# Shaping a minibinder for a DUF6194 protein

The target is a DUF6194 domain-containing protein from Actinomycetes.

Target sequence: MSIDDVLATLRGFEGVLELAPAEGSGFPELAWGDHFFYHSPSGVVPERTQPYATIVTKDYPGEPSSDLDRPGRYRVNVHVGRTAGELVESTDRTATDVLLAHPVYGGWVSVVNPGEHTRAVLEELLARAHAAAAPRA

Starting binder: GKNLFNLSPEEIEKIRKKYPEIMDEELEIVRKYLDKKYPNLSPEELKEKERQYLSFFIHFHGLTVDN

Predicted complex (target, then binder):
Amino acid sequence: MSIDDVLATLRGFEGVLELAPAEGSGFPELAWGDHFFYHSPSGVVPERTQPYATIVTKDYPGEPSSDLDRPGRYRVNVHVGRTAGELVESTDRTATDVLLAHPVYGGWVSVVNPGEHTRAVLEELLARAHAAAAPRA
Amino acid sequence: GKNLFNLSPEEIEKIRKKYPEIMDEELEIVRKYLDKKYPNLSPEELKEKERQYLSFFIHFHGLTVDN
């Protein structure tokens, strides 16, 4: 499973909004090359709502490393809520294609370079996070 | 609306009052990172980048949502 496959899954959700800061943009340099996904049918980035999923391509300061500075590595993060701890498969934050705890906060799980093992569960978790993030009418 | 990475100083102060320990930790992380990444910024430039990076981390941590 490639990053393009993950992006295609997320971009296929009805009402999804992708914020993907480009290199040289006015966004913080730390965010360049990363992807942030919201459920926002209006197309406006919500001011006070977290993204329900992110894809990060580098280790962030102040967090345990996922070895993301190596070429080709990326981490998919998805909000799952109170069941996050039940989903975690490993304590090795650098392991690929397994469900990990998010390195910083609870209620989220992560997958470094998803593959055959996590493909189905990750797609299900992303779909559930998208549905749960729907704005109130 | 404002860019999600551009909270006002008033909004940041409200979050700091609600989550003082987390925000003190984040501010130290941000300052250390910016001092290393951008060693030649003026005080005004550094203050502005600090606000922008705090806004980014506040959003990422969900500190502005109810829970």
């Amino acid at each position: 499973m490639s990053i393009d496959d993950v992006l295609a899954t997320l971009r296929g959700f009805e009402g999804v909004l992708e914020l993907a800061p480009a290199e040289g943009s006015g966004f913080p340099e730390l965010a360049w090359g990363d992807h942030f996904f919201y459920h926002s049918p209006s197309g406006v980035v919500p001011e006070r709502t977290q993204p329900y999923a992110t894809i990060v391509t580098k280790d962030y300061p102040g967090e345990p490393s996922s070895d993301l500075d190596r070429p080709g590595r990326y981490r998919v993060n998805v909000h799952v809520g109170r069941t996050a701890g039940e989903l975690v498969e490993s304590t090795d934050r650098t392991a690929t294609d397994v469900l990990l705890a998010h390195p910083v906060y609870g209620g989220w799980v992560s997958v470094v370079n998803p593959g055959e093992h996590t493909r189905a569960v990750l797609e299900e978790l992303l779909a559930r996070a998208h549905a749960a993030a729907a704005p109130r009418a | 609306g404002k860019n999600l990475f551009n909270l006002s100083p008033e909004e940041i102060e409200k979050i700091r009052k609600k989550y003082p320990e987390i925000m003190d930790e984040e501010l130290e992380i941000v300052r250390k990172y910016l001092d290393k990444k951008y060693p030649n910024l003026s005080p005004e430039e550094l203050k502005e980048k600090e606000r922008q990076y705090l806004s980014f981390f506040i959003h990422f941590h969900g500190l502005t949502v109810d829970n």

None of these binders has been made or tested, so every structure and outcome here is a prediction.

## The third helix and its neighbors

Round 1 changes binder Asn3 to Phe, Lys37 to His, Tyr53 to Asn and Thr64 to Ala. Lys37 forms a salt bridge with target Glu29, while Tyr53 hydrogen-bonds to that residue's backbone and rests on target Pro28. The other two contribute little contact. The variant's predicted engagement fades sharply. No reliable pose emerges, possibly because two links to Glu29 change at once.

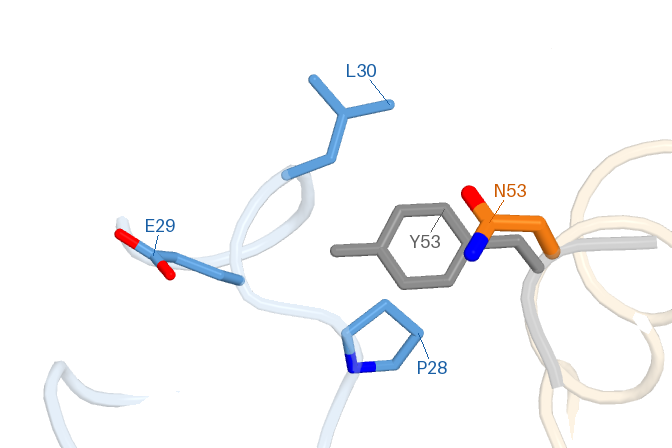
Tyr53 to Asn, overlaid on the earlier pose, with the old side chain gray, the new orange, and target Pro28, Glu29 and Leu30 blue. The close-ups each come from a single predicted structure, whose polar contacts are dashed; the description keeps to bonds found in a majority of the models.

Round 2 changes binder His61, which leans on target Tyr105, to Asp. I read the prediction as a gain for binding, and Asp61 stays. It hydrogen-bonds to Tyr105, while binder Lys2, Phe5 and Tyr53 pick up contacts elsewhere. Those wider adjustments may matter as much as the new bond.

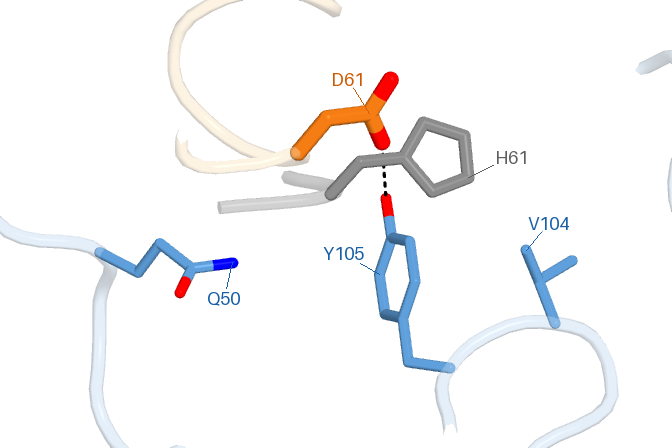
His61 to Asp, beside target Gln50, Val104 and Tyr105.

Round 3 changes binder Leu4 to Ile, Ile29 to Leu, Phe57 to Ser and His59 to Arg. On the target, the originals touch Val45, the Pro61–Gly62 pair, Leu30 and Tyr38, respectively. In the modelled complex, the variant binds far less favorably than the best design so far. Its placement is uncertain. Losing Phe57's nonpolar ring or His59's hydrogen bond could be responsible.

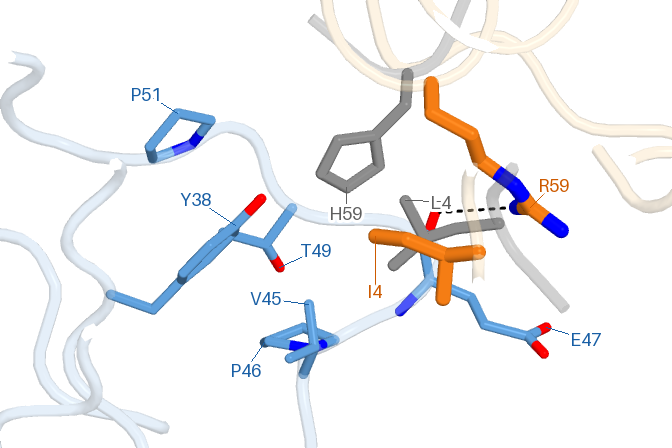
His59 to Arg and Leu4 to Ile, near target Tyr38, Val45 and Glu47.

Round 4 changes only binder Tyr53 to Trp. The tyrosine lies against target Pro28 and Leu30 and hydrogen-bonds to the backbone of Glu29 and Leu30. Carrying Trp53, the binder is expected to be much weaker. It finds no convincing pose, suggesting that a larger ring without the hydroxyl cannot reproduce tyrosine's fit.

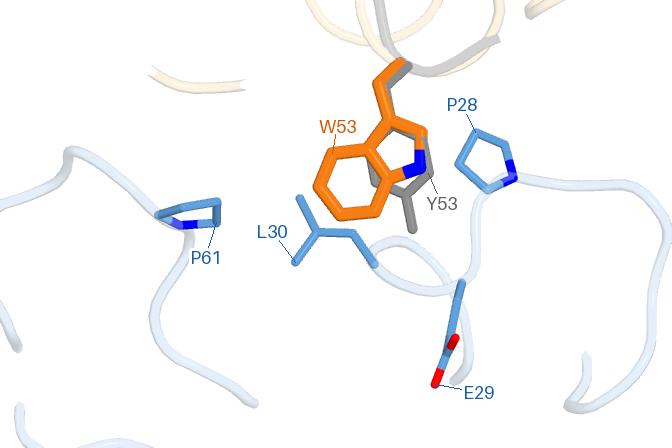
Tyr53 to Trp, with target Pro28, Glu29, Leu30 and Pro61.

Round 5 changes binder Ile29 to Leu, Tyr33 to Phe, Phe57 to Arg and Phe60 to Ile. The first two touch target Pro61, Phe57 meets target Leu30, and Phe60 meets target Phe36 and Pro51. For this set, predicted binding is far lower. Leu29 loses Pro61 and Arg57 only grazes the target, although Phe33 and Ile60 still make contact. A charge probably suits this nonpolar patch poorly, but its effect is not isolated.

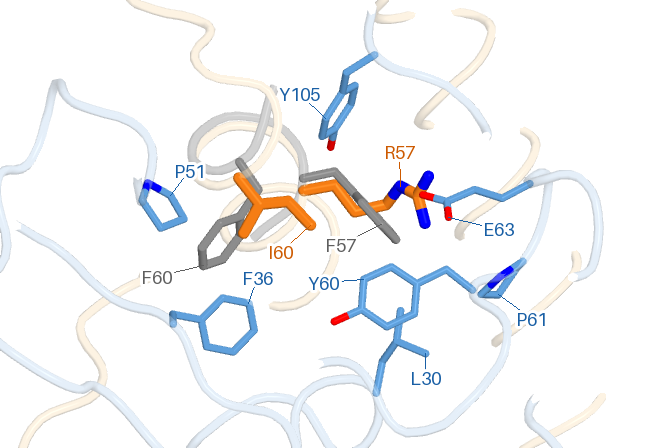
Phe60 to Ile and Phe57 to Arg, near target Leu30, Phe36 and Tyr60.

Round 6 changes binder Glu26 to Ile and Phe60 to Leu. Glu26 has no lasting contact, while Phe60 sits against target Phe36 and Pro51. The pair is predicted to enhance affinity over the best design so far, and both carry forward. Ile26 stays off the target, and Leu60 keeps Phe36 and a backbone hydrogen bond to target Gln50. Binder Leu4, Phe56 and Phe57 gain contacts, perhaps because the helix settles better, though either substitution could be responsible.

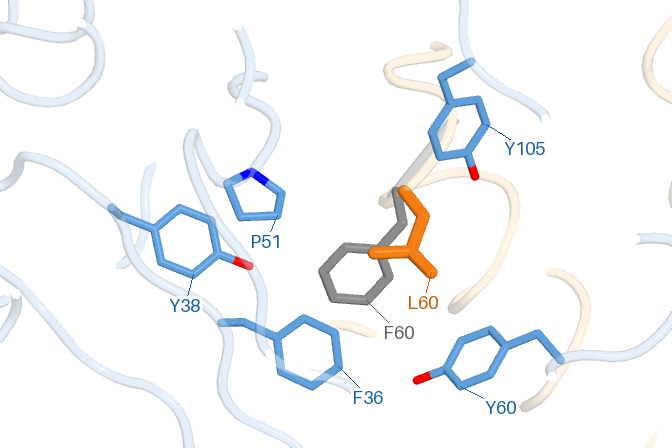
Phe60 to Leu, among target Phe36, Pro51 and Tyr105.

## The N-terminal loop and position 56

Round 7 changes binder Gly1, which brushes target Glu47, to Asn. Predicted engagement remains steady, so Gly1 stays. Asn1 finds no stable partner, as might be expected at a loose chain end.

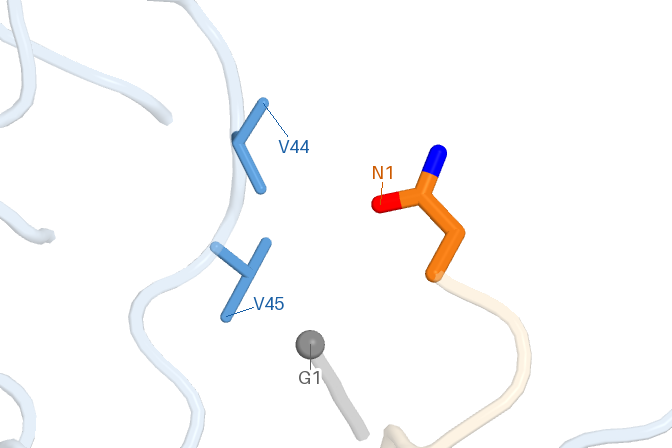
Gly1 to Asn near target Val44 and Val45, with the old binder overlaid on the new pose.

Round 8 changes binder Lys2, currently without a lasting contact, to His. I see this as a non-event for predicted binding, and it is not kept. His2 only skims target Phe27, probably too lightly to matter.

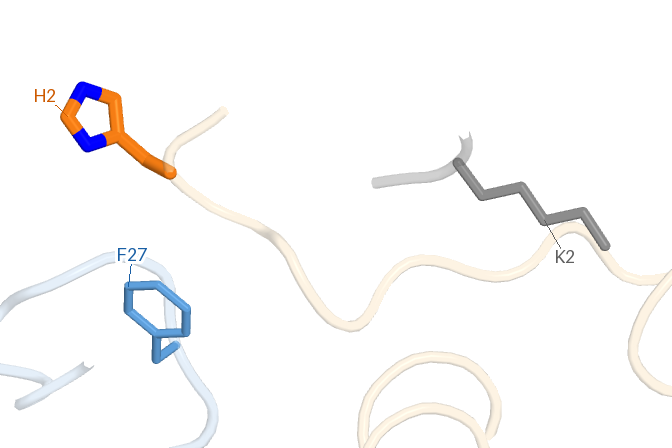
Lys2 to His near target Phe27, with the old binder overlaid on the new pose.

Round 9 changes binder Leu4 to Pro, Arg16 to His, Phe56 to Met and Thr64 to Ser. Leu4 touches target Leu19 and Val45, Thr64 touches target Arg48, and Arg16 has no steady partner. Phe56 spans target Pro28, Leu30, Ala31, Phe36 and Tyr60. The modelled variant binds more favorably and becomes the best design so far.

Pro4 keeps both partners, Met56 keeps all but Phe36, and His16 and Ser64 make no lasting contact. Binder Phe5 now reaches Phe36, and Leu60 reaches target Pro51. Proline may stiffen the loop while flexible methionine adapts to the surface, but the gain belongs to the group.

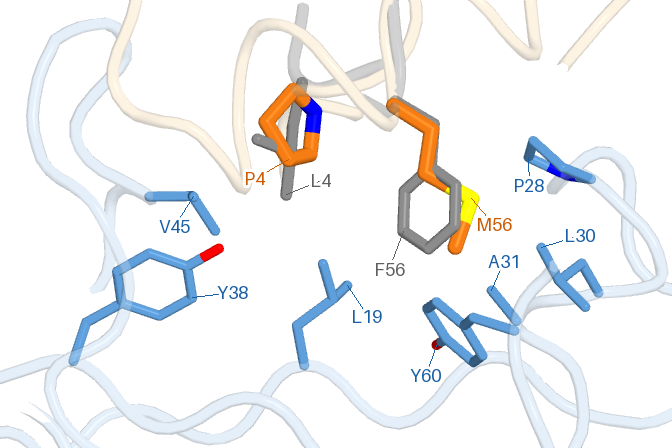
Phe56 to Met and Leu4 to Pro, with target Leu19, Pro28, Leu30 and Val45.

Round 10 changes binder Lys2 to Arg and Met56 to Ile. Lys2 now forms a salt bridge with target Glu47, and Met56 covers target Pro28, Leu30, Ala31 and Tyr60. Carrying both substitutions, the binder is predicted to be weaker. Arg2 touches Glu47 without the bridge, Ile56 misses Ala31 and Tyr60, and binder Tyr53 loses a hydrogen bond. Short, branched isoleucine may lack the reach, though the lost bridge could also count.

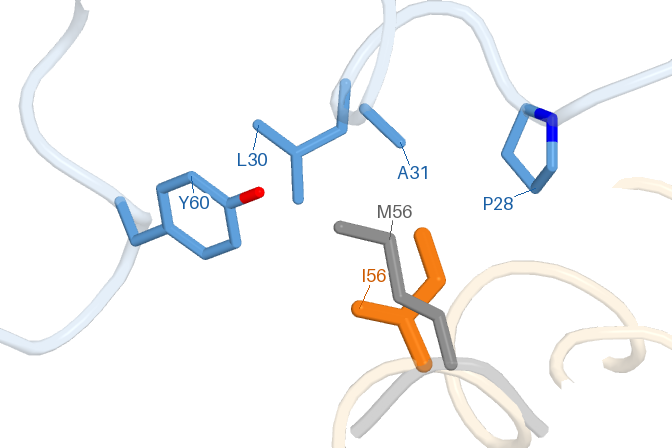
Met56 to Ile, among target Pro28, Leu30, Ala31 and Tyr60.

Round 11 changes binder Pro4 to Leu and Asp66 to Tyr. Pro4 rests on target Leu19 and Val45, and Asp66 pairs with the charge of target Arg48. For this combination, computed binding is lower. Leu4 retains only Val45, and Tyr66 meets Arg48 without a salt bridge. A looser loop might explain the drop, but the two effects are not separated.

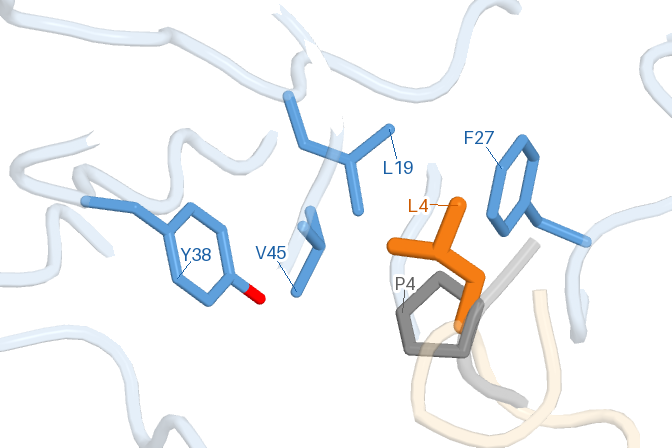
Pro4 to Leu, near target Leu19, Phe27 and Val45.

## The polar edge at target Tyr105 and Arg48

Round 12 changes binder His16 to Arg and Asp61 to His, restoring two starting residues. His16 has no steady partner, while Asp61 hydrogen-bonds to target Tyr105. The pair is predicted to preserve affinity and is not adopted. Arg16 stays off the target, and His61 touches Tyr105 without the bond. Aspartate's earlier advantage may depend on the surrounding sequence.

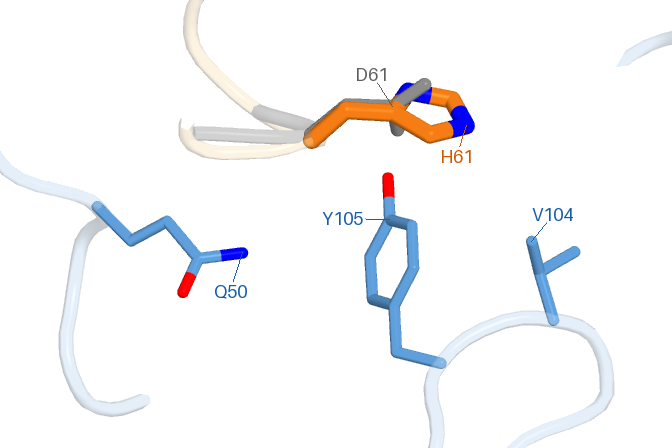
Asp61 to His, beside target Gln50, Val104 and Tyr105.

Round 13 changes binder Asp66, the salt-bridge partner of target Arg48, to Val. Modelled engagement holds steady, and Asp66 stays. Val66 still lies against Arg48, so the charge pair seems dispensable. That points toward losing Pro4, or adding a bulky tyrosine, as the trouble in round 11.

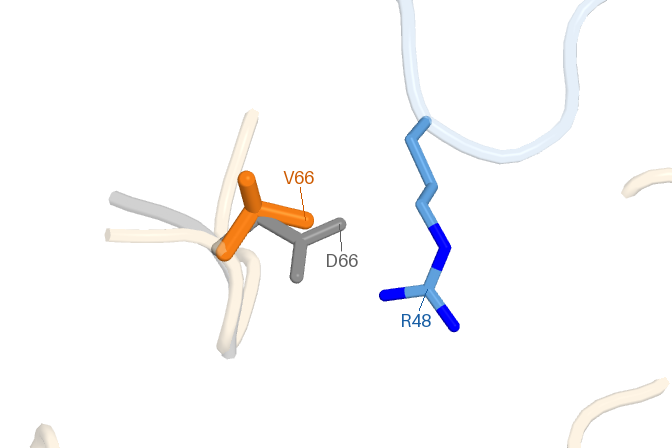
Asp66 to Val, beside target Arg48.

Round 14 changes binder Asp61, hydrogen-bonded to target Tyr105, to Asn. To my eye, the prediction shows no real change in binding, so Asp61 remains. Asn61 touches Tyr105 without the bond, again suggesting that simple contact is enough in this design.

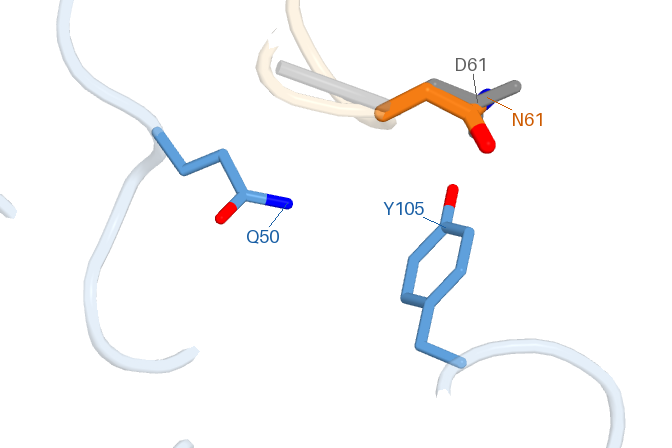
Asp61 to Asn, beside target Gln50 and Tyr105.

## In and around the nonpolar center

Round 15 changes binder Ile22 to Val, Tyr38 to Gln, Met56 to Leu and Leu60 to Tyr. Ile22 has no lasting contact, and binder Tyr38 hydrogen-bonds to target Glu29. Met56 reaches from target Pro28 to Tyr60, while Leu60 meets target Phe36 and Pro51. The modelled variant binds far less favorably than the best design so far.

Gln38 scarcely reaches Glu29, which also loses its bonds to binder Lys37 and Tyr53. Leu56 loses target Tyr60, and the new tyrosine loses Pro51. Any of these disruptions might contribute.

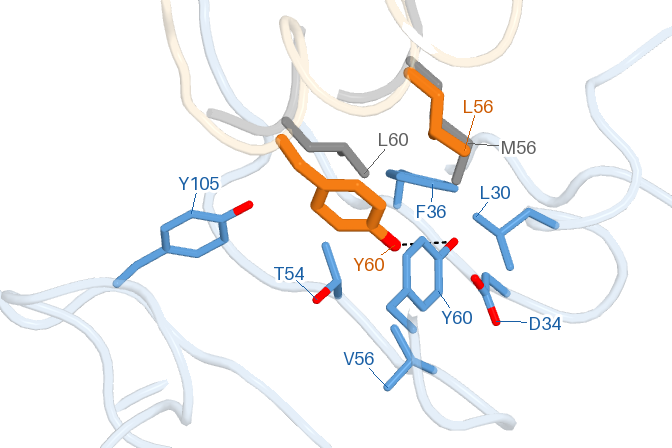
Leu60 to Tyr and Met56 to Leu, near target Leu30, Phe36, Tyr60 and Tyr105.

Round 16 changes binder Gln52, which grazes target Gly26 and Pro28, to Leu. Carrying Leu52, the binder is expected to bind about as well, and Gln52 stays. Leucine makes the same glancing contacts, so its nonpolar surface probably goes unused.

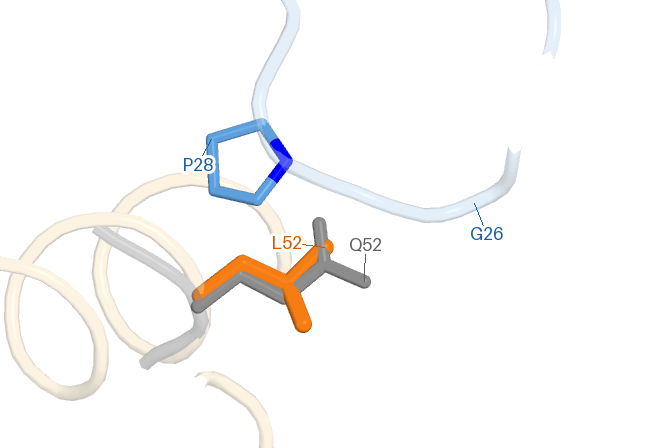
Gln52 to Leu, beside target Gly26 and Pro28.

Round 17 changes binder Phe5 to Met, Tyr33 to Met, Phe57 to Ile and His59 to Val. Phe5 touches target Phe27, Pro28 and Phe36, Tyr33 and Phe57 share target Pro61, and His59 hydrogen-bonds to target Tyr38. For this set, predicted binding is much lower. There is no dependable pose to inspect, but removing four rings plausibly strips away too much packing.

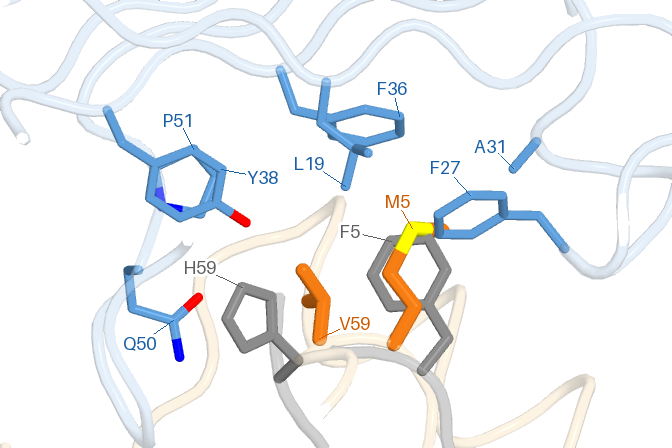
Phe5 to Met and His59 to Val, near target Phe27, Phe36 and Tyr38.

Round 18 changes binder Ile15, a first-helix residue with no steady target contact, to Val. This is predicted to preserve affinity and is not carried forward. Val15 also stays clear of the target, which likely explains the indifference.

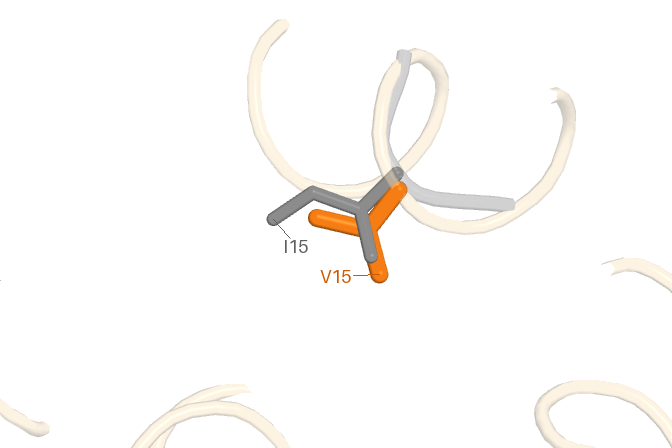
Ile15 to Val, with no target residue close enough to draw.

Round 19 changes binder Leu60 to Tyr alone. Leucine nestles against target Phe36 and Pro51, and its backbone hydrogen-bonds to target Gln50 and Tyr105. Predicted engagement fades sharply. The tyrosine gains a hydrogen bond to the target's own Tyr60 but loses Pro51 and the backbone bond to Tyr105, while binder Met56 loses target Ala31. The long, polar-tipped ring probably disturbs the fit, and it could account for much of round 15's drop.

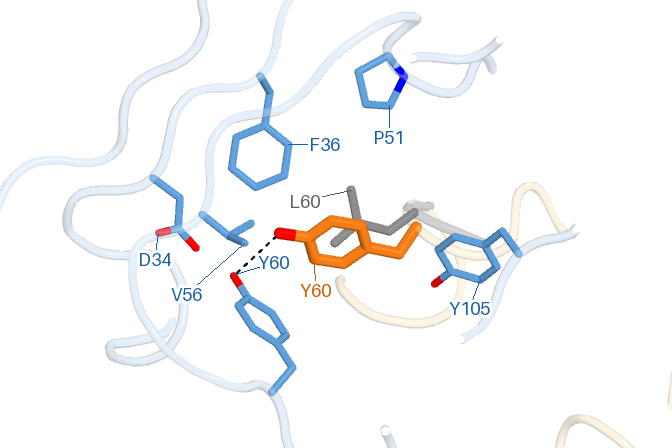
Leu60 to Tyr, among target Phe36, Pro51, Tyr60 and Tyr105.

## The whole interface

The best design overall comes from round 9 and is predicted to bind far better than the start. It carries Leu4 to Pro, Arg16 to His, Glu26 to Ile, Phe56 to Met, Phe60 to Leu, His61 to Asp and Thr64 to Ser.

Final binder: GKNPFNLSPEEIEKIHKKYPEIMDEILEIVRKYLDKKYPNLSPEELKEKERQYLSMFIHLDGLSVDN

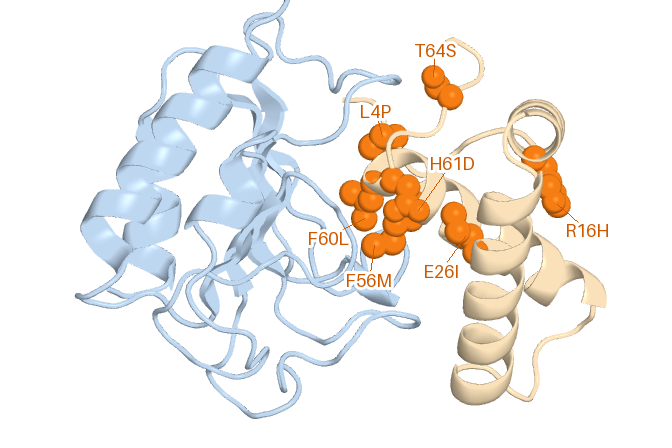
The final complex, with the target pale blue, the binder pale orange and side chains that differ from the start as orange spheres.

The predictions favor a closely fitted, mostly nonpolar face on the binder's third helix. Tyr53 supplies a ring and a hydroxyl for the target's Pro28–Leu30 stretch, flexible Met56 reaches target Ala31 and Tyr60, and medium-sized Leu60 fits target Phe36 and Pro51. The clearest things to avoid are Trp at 53 and Tyr at 60, each costly alone.

On evidence from combined substitutions, the predictions also favor keeping binder Pro4, the rings of Phe5, Tyr33, Phe57 and His59, and the polar links from binder Lys37 and Tyr38 to target Glu29. Variants with branched side chains at 56 or polar ones at 57 fare poorly. Binder positions 1, 2, 15, 52, 61 and 66 are more forgiving, and an extra hydrogen bond or salt bridge at the edge appears to matter less than the fit at the center.